# Designing a minibinder for a four helix bundle protein

The target is a four helix bundle protein from Candidatus Magasanikbacteria.

Target sequence: MGDKIYHSFTDLEVWQLAHELRLKVYLLSKYLPKFISNQITRSSASIGANIAEGYGRFHFQENIQYCRQARGSLEETKDHLLFIKDAQMINKISSIDHLIKICELLLPKLNGYISYLKHQKNN

Starting binder sequence: DIPDEAIRVLYSFFHPRTSASVPERLRRAVRKFRRLLARPGISDDDRRFVEKLIRVARKKAREERAAQ

Nothing here was measured: all structures and effects on binding are computed predictions.

1. Is D4R/R8Q/L10Y/L53I likely to hurt the starting binder's interaction with the target? Yes, binding is predicted to weaken, so the starting sequence remains the template, the best design so far. In its first helix, D4 hydrogen-bonds to the backbone of target K34 and F35, R8 lies against F35, and L10 meets target F83 and A87. In its third, L53 grazes A87. The new design cannot be reliably placed on the target, and no single replacement can be blamed.

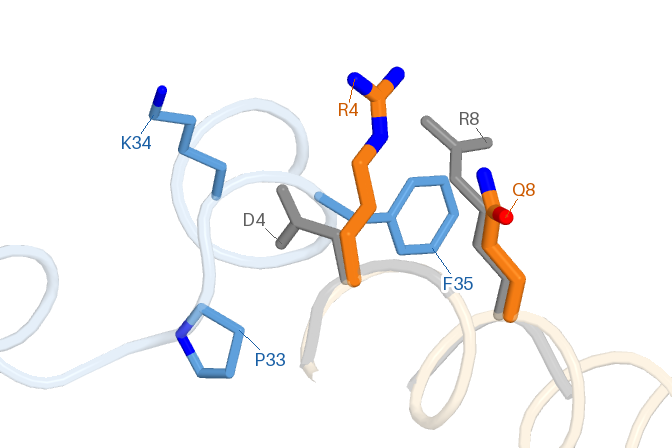
D4R/R8Q laid onto the template's pose near target P33, K34 and F35, with old side chains gray, new ones orange and target residues blue. These views use one predicted model apiece and draw its polar contacts as dashes; the text follows the consensus of the predictions, so the two can differ.

2. Is D4S/R8E neutral as far as binding goes? No, it is predicted to be detrimental, and the template stands. Serine removes a negative charge beside target K34, while glutamate reverses the charge next to target F35. The modelled complex is too uncertain to show what either new side chain does.

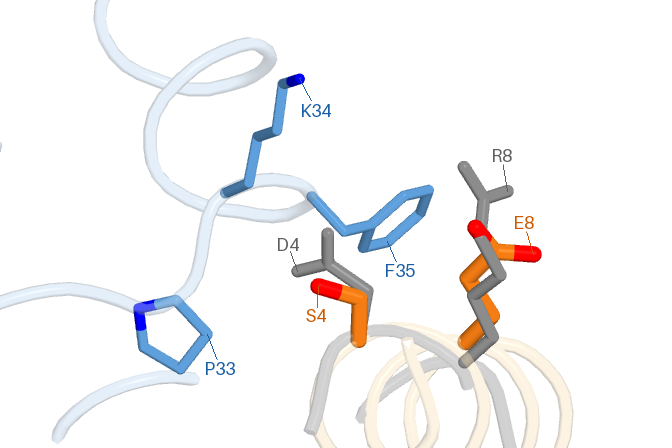
D4S/R8E beside target P33, K34 and F35.

3. What consequence does R8K/L10A/F49L/K52E have for binding? Predicted binding becomes weaker, and the design is dropped. Lysine keeps the charge beside target F35, but alanine removes most of the side chain that reaches target F83 and A87. In the binder's third helix, F49 brushes target P33, and K52 donates a hydrogen bond to the backbone of target Q88, which a glutamate side chain cannot normally do. Those losses are plausible causes, though no dependable complex emerges to confirm them.

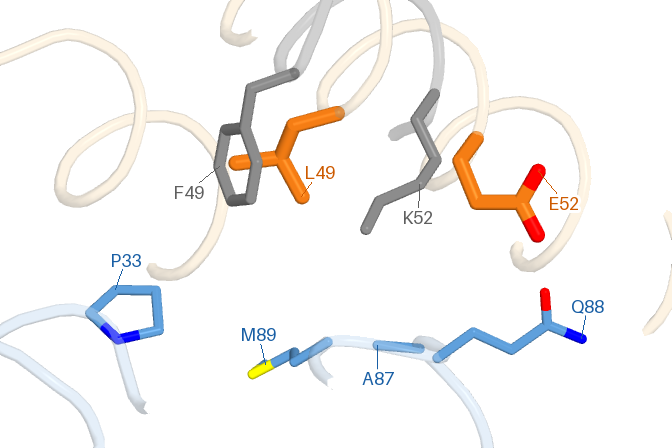
F49L/K52E with target P33, A87, Q88 and M89.

4. Which binds more strongly, Y11I/V56I or the template? The template is predicted to, and it stays. Binder Y11, in the first helix, rests against target F35 and F83, while binder V56, in the third, touches target A87. Isoleucine may be a poor substitute for a ring between these aromatic residues, but the design's placement is uncertain and the replacements come together.

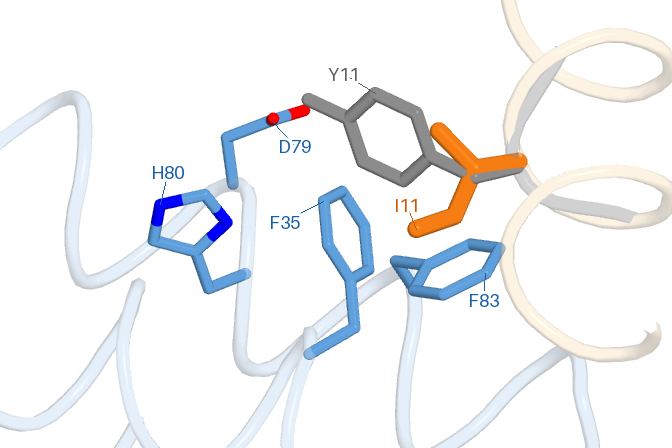
Y11I laid onto the template's pose among target F35, D79, H80 and F83.

5. Can I order D4M/R8Q/H15R/K52Q without worrying about losing binding? No, predicted binding drops, so the template is kept. Methionine is ill suited to the hydrogen bonds that binder D4 makes with the backbone of target K34 and F35. The other replacements alter binder R8 beside target F35, the loop residue H15 against target F83, and K52 at target Q88. Their new contacts cannot be modelled reliably.

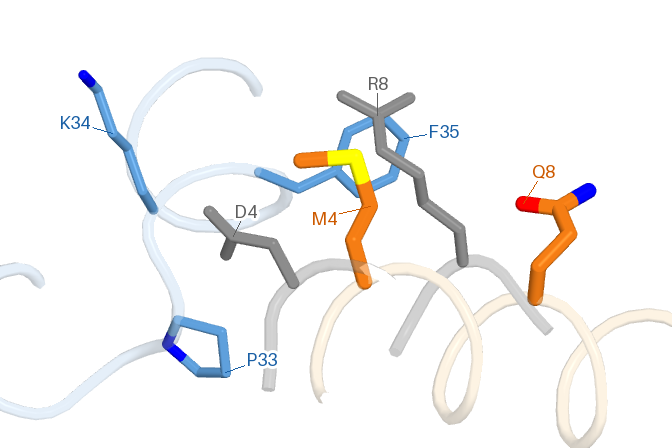
D4M/R8Q near target P33, K34 and F35.

6. Is Y11H/F14L likely to hurt the interaction? Yes, it is expected to, and neither replacement is kept. Binder Y11 and F14, a turn apart on the first helix, both touch target F83; the former also meets target F35, and the latter target D86. A smaller, polar ring and a leucine may cover this patch less well, although no clear binding arrangement is predicted.

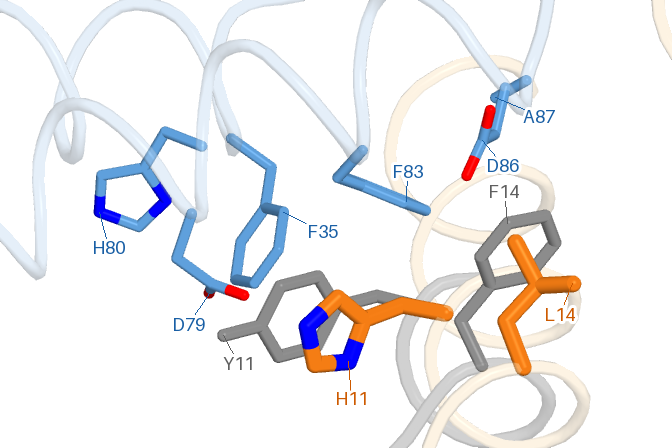
Y11H/F14L with target F35, H80, F83 and D86.

7. Is R8I/Y11F a neutral change for binding? Yes, it is predicted to be about neutral, and the template stays. Binder I8 touches target F35 as arginine did. Binder F11 retains target F35 and F83 and adds I36 and H80, while binder H15 loses touch with F83. This suggests that the ring at position 11 matters more than its hydroxyl.

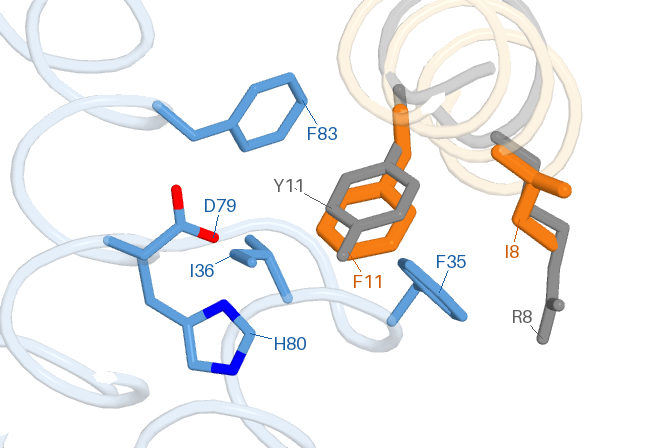
R8I/Y11F among target F35, I36, H80 and F83.

8. What does H15L/L53M do to binding? It weakens predicted binding, and the design is set aside. In the template, H15 leans on target F83 and L53 only skims target A87. Both replacements are hydrophobic and might seem suited to such partners, but the complex is uncertain and the contacts do not explain the loss.

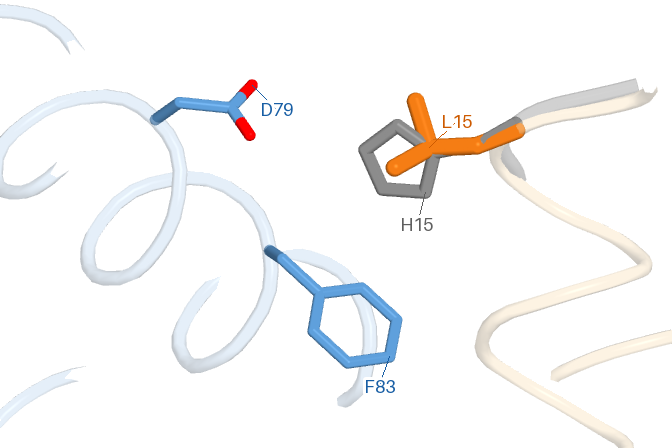
H15L beside target D79 and F83.

9. Between R8F/H15K and the template, which binds more strongly? The template has the stronger predicted binding and is retained. The design swaps a cation for a ring beside target F35, and a ring for a cation beside target F83. Aromatic stacking at F35 is conceivable, but no trustworthy placement emerges to support it or to explain the decline.

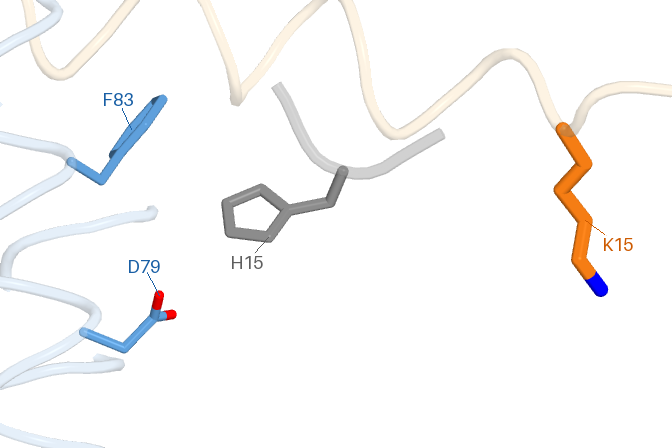
H15K laid onto the template's pose near target D79 and F83.

10. Can I order D4Q/V56N and count on keeping binding? No, binding is expected to fall, and the template stands. Glutamine lengthens and neutralizes the side chain that bonds to the backbone of target K34 and F35. Asparagine puts a polar amide where valine meets the methyl group of target A87. Either could be costly, but the new contacts are unresolved.

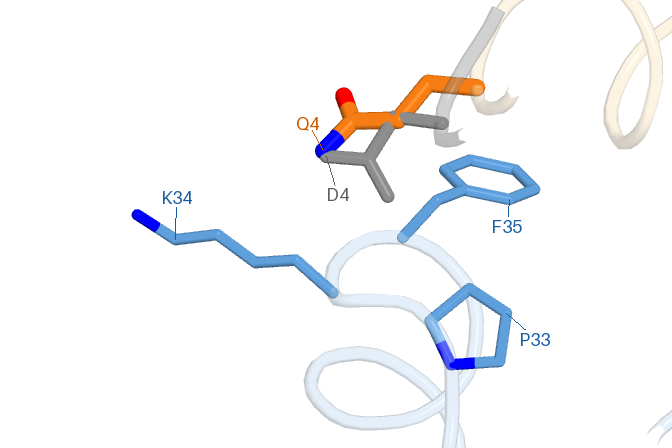
D4Q with target P33, K34 and F35.

11. Is I7T/R8E likely to hurt the interaction? No, it is predicted to help greatly, and this design becomes the template. In the binder's first helix, I7 touches target P33 and M89; T7 keeps both and adds F35, I36 and F83. Binder E8 lies against F35 as arginine did. Elsewhere, binder L53 gains target M89 and binder H15 loses F83. The smaller threonine may let the helix settle closer. R8E also appears in design 2, which fares worse, hinting that threonine matters, but neither replacement is tested alone.

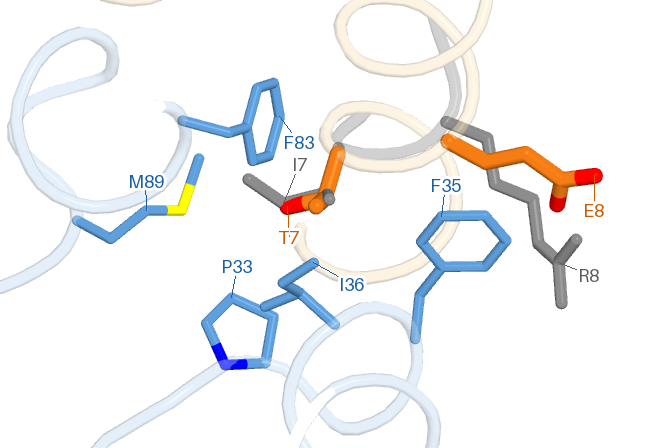
I7T/R8E among target P33, F35, I36, F83 and M89.

12. Is P3A/T7I/S12D/R34N neutral for binding? No, it is predicted to be highly detrimental, and the template is unchanged. Binder P3 only brushes target P33, and binder S12 and R34, in the first and second helices, have no lasting target contact. Binder T7, however, nestles among target P33, F35, I36, F83 and M89. Restoring the bulkier isoleucine is therefore the likeliest cause, though the design cannot be placed reliably and the other replacements may contribute.

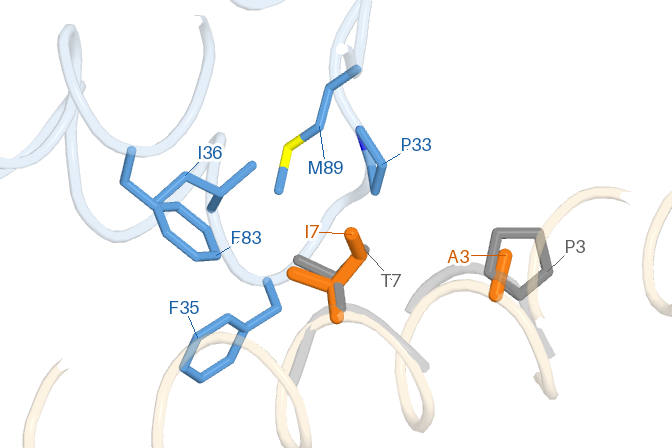
P3A/T7I near target P33, F35, I36, F83 and M89.

13. What consequence does D4S/F33L have for binding? Predicted binding becomes stronger, and both replacements enter the template. Binder S4 keeps the hydrogen bond to the backbone of target F35 but gives up aspartate's contacts with target K34, and binder T7 loses touch with F35. Binder position 33, in the second helix, makes no steady contact before or after, so the contacts do not explain the gain. D4S is also part of design 2, which suggests that its value depends on the surrounding sequence, or that F33L supplies the benefit.

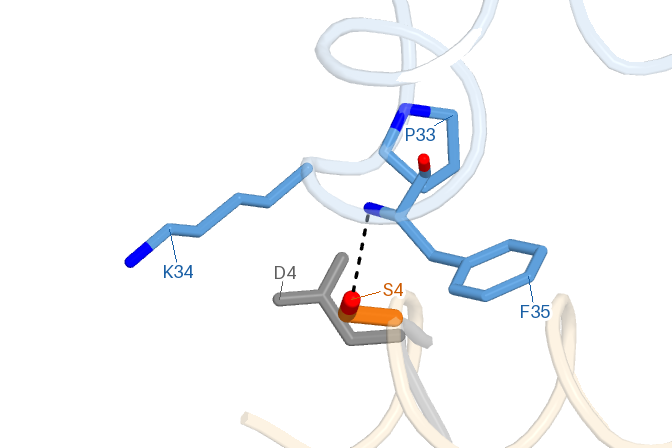
D4S beside target P33, K34 and F35.

14. Which binds more strongly, E8Q/V56I or the template? Neither; the predictions look about equivalent, so the template stays. Binder Q8 rests on target F35 just as glutamate does, and binder I56 keeps valine's contacts with target A87 and Q88. A negative charge at position 8 seems dispensable here, and position 56 appears to have room for a slightly larger branched side chain.

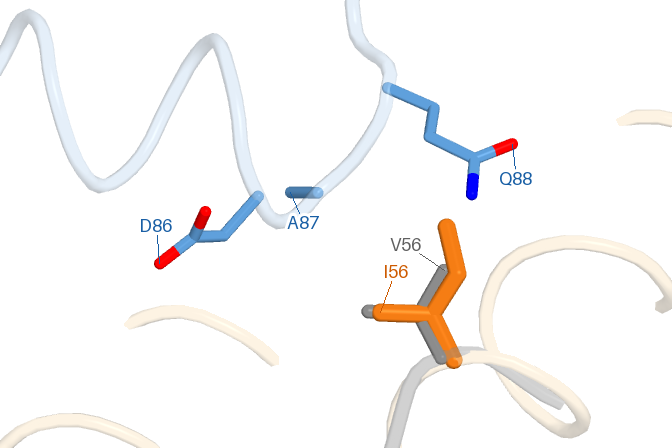
V56I with target D86, A87 and Q88.

15. Can I order Y11H/F49L without worrying about losing binding? No, predicted binding drops sharply, and the design is discarded. In the template, Y11 now reaches target F35, I36, H80 and F83, whereas histidine keeps only F35 and F83. Binder F49 lies against target P33 and M89, and leucine holds neither. New contacts from binder P3 to target P33 and from binder S4 to the target K34 backbone do not make up the difference. Reduced hydrophobic coverage probably explains the result, though the share of each replacement is unknown.

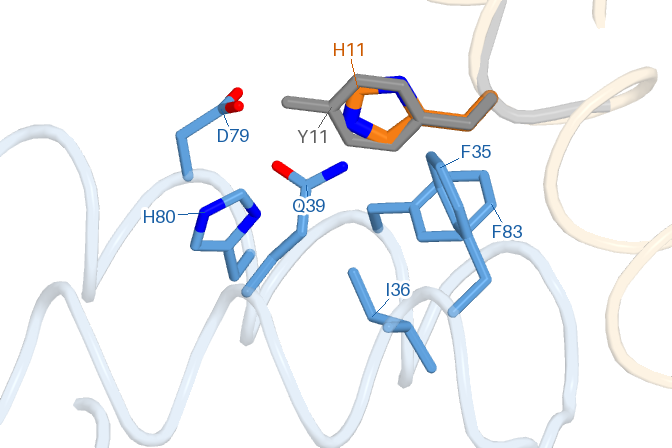
Y11H among target F35, I36, H80 and F83.

16. Is F14W/S19G/P23D/L53A likely to hurt the interaction? No, it is predicted to help, and this design becomes the template. Binder W14 keeps phenylalanine's contacts with target F83 and D86 and extends to A87, which binder L10 no longer touches. Binder A53 gives up leucine's contact with target M89, while binder P3 gains target P33. Binder positions 19, in a loop, and 23, in the second helix, make no steady contact before or after. The broader tryptophan ring is a plausible source of the gain, but its effect is not isolated.

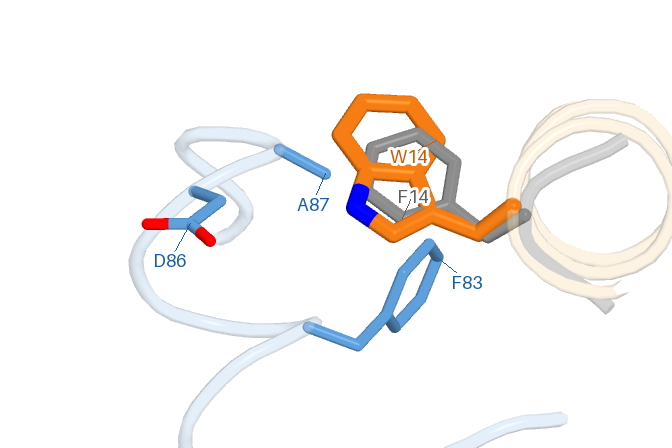
F14W beside target F83, D86 and A87.

17. Is S4E/T7V/L10I/F49K neutral as far as binding goes? No, it is predicted to be detrimental, and the template is retained. Binder E4 keeps the bond to the target F35 backbone, adds one to the K34 backbone, and touches P33 and K34. Binder I10 still meets target F83. However, binder V7 loses target I36 and F83 while gaining F35, binder K49 loses phenylalanine's hold on target P33 and M89, and binder P3 leaves P33. The lost hydrophobic contacts may outweigh the gains at position 4.

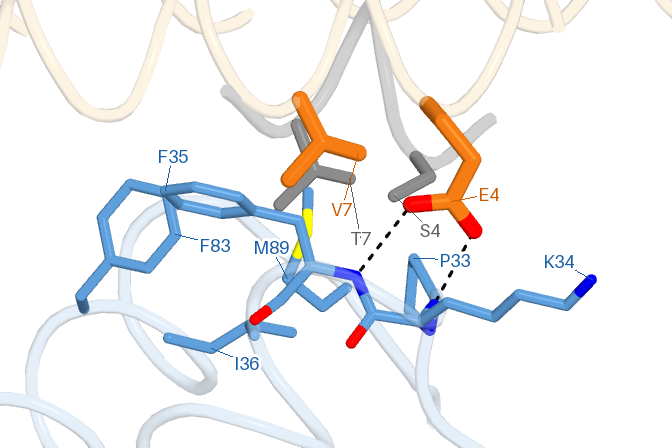
S4E/T7V with target P33, K34, F35, I36, F83 and M89.

The best design overall is design 16, which carries D4S/I7T/R8E/F14W/S19G/P23D/F33L/L53A and is predicted to bind far better than the start.

Final binder sequence: DIPSEATEVLYSFWHPRTGASVDERLRRAVRKLRRLLARPGISDDDRRFVEKAIRVARKKAREERAAQ

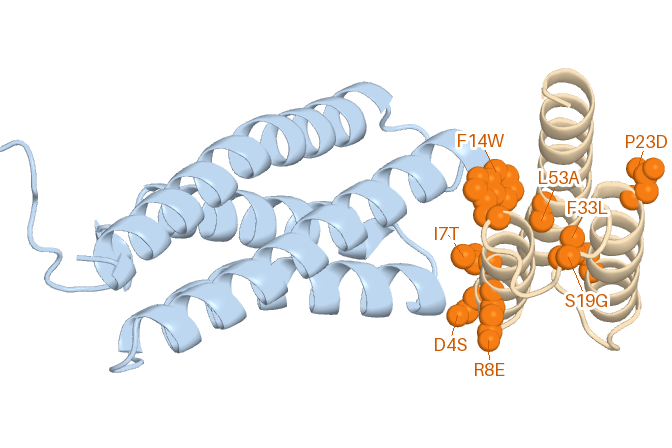
The whole final complex, with the target pale blue, the binder pale orange and side chains that differ from the start as orange spheres.

The predictions favor a binder whose first helix covers the hydrophobic patch formed by target P33, F35, I36, F83, A87 and M89. On that helix, they favor a compact threonine at position 7, tyrosine or phenylalanine at 11, and a large aromatic ring at 14, with tryptophan in the best design. Binder L10 adds to the coverage of target F83, and S4 supplies a hydrogen bond to the target F35 backbone. Position 8 appears more tolerant, with glutamate or glutamine able to lie against F35.

Beyond that helix, the favored binder keeps H15, which hydrogen-bonds to target D79 in the final model. Its third helix offers an aromatic F49 to target P33 and M89, a hydrogen-bond donor at 52 to the target Q88 backbone, and valine or isoleucine at 56 to target A87 and Q88.

The predictions disfavor designs that put isoleucine or valine in place of binder T7, shrink or remove the rings at 11, 14 or 49, or replace L10, H15 or K52. Because every design changes several residues at once, these preferences are inferences from combinations.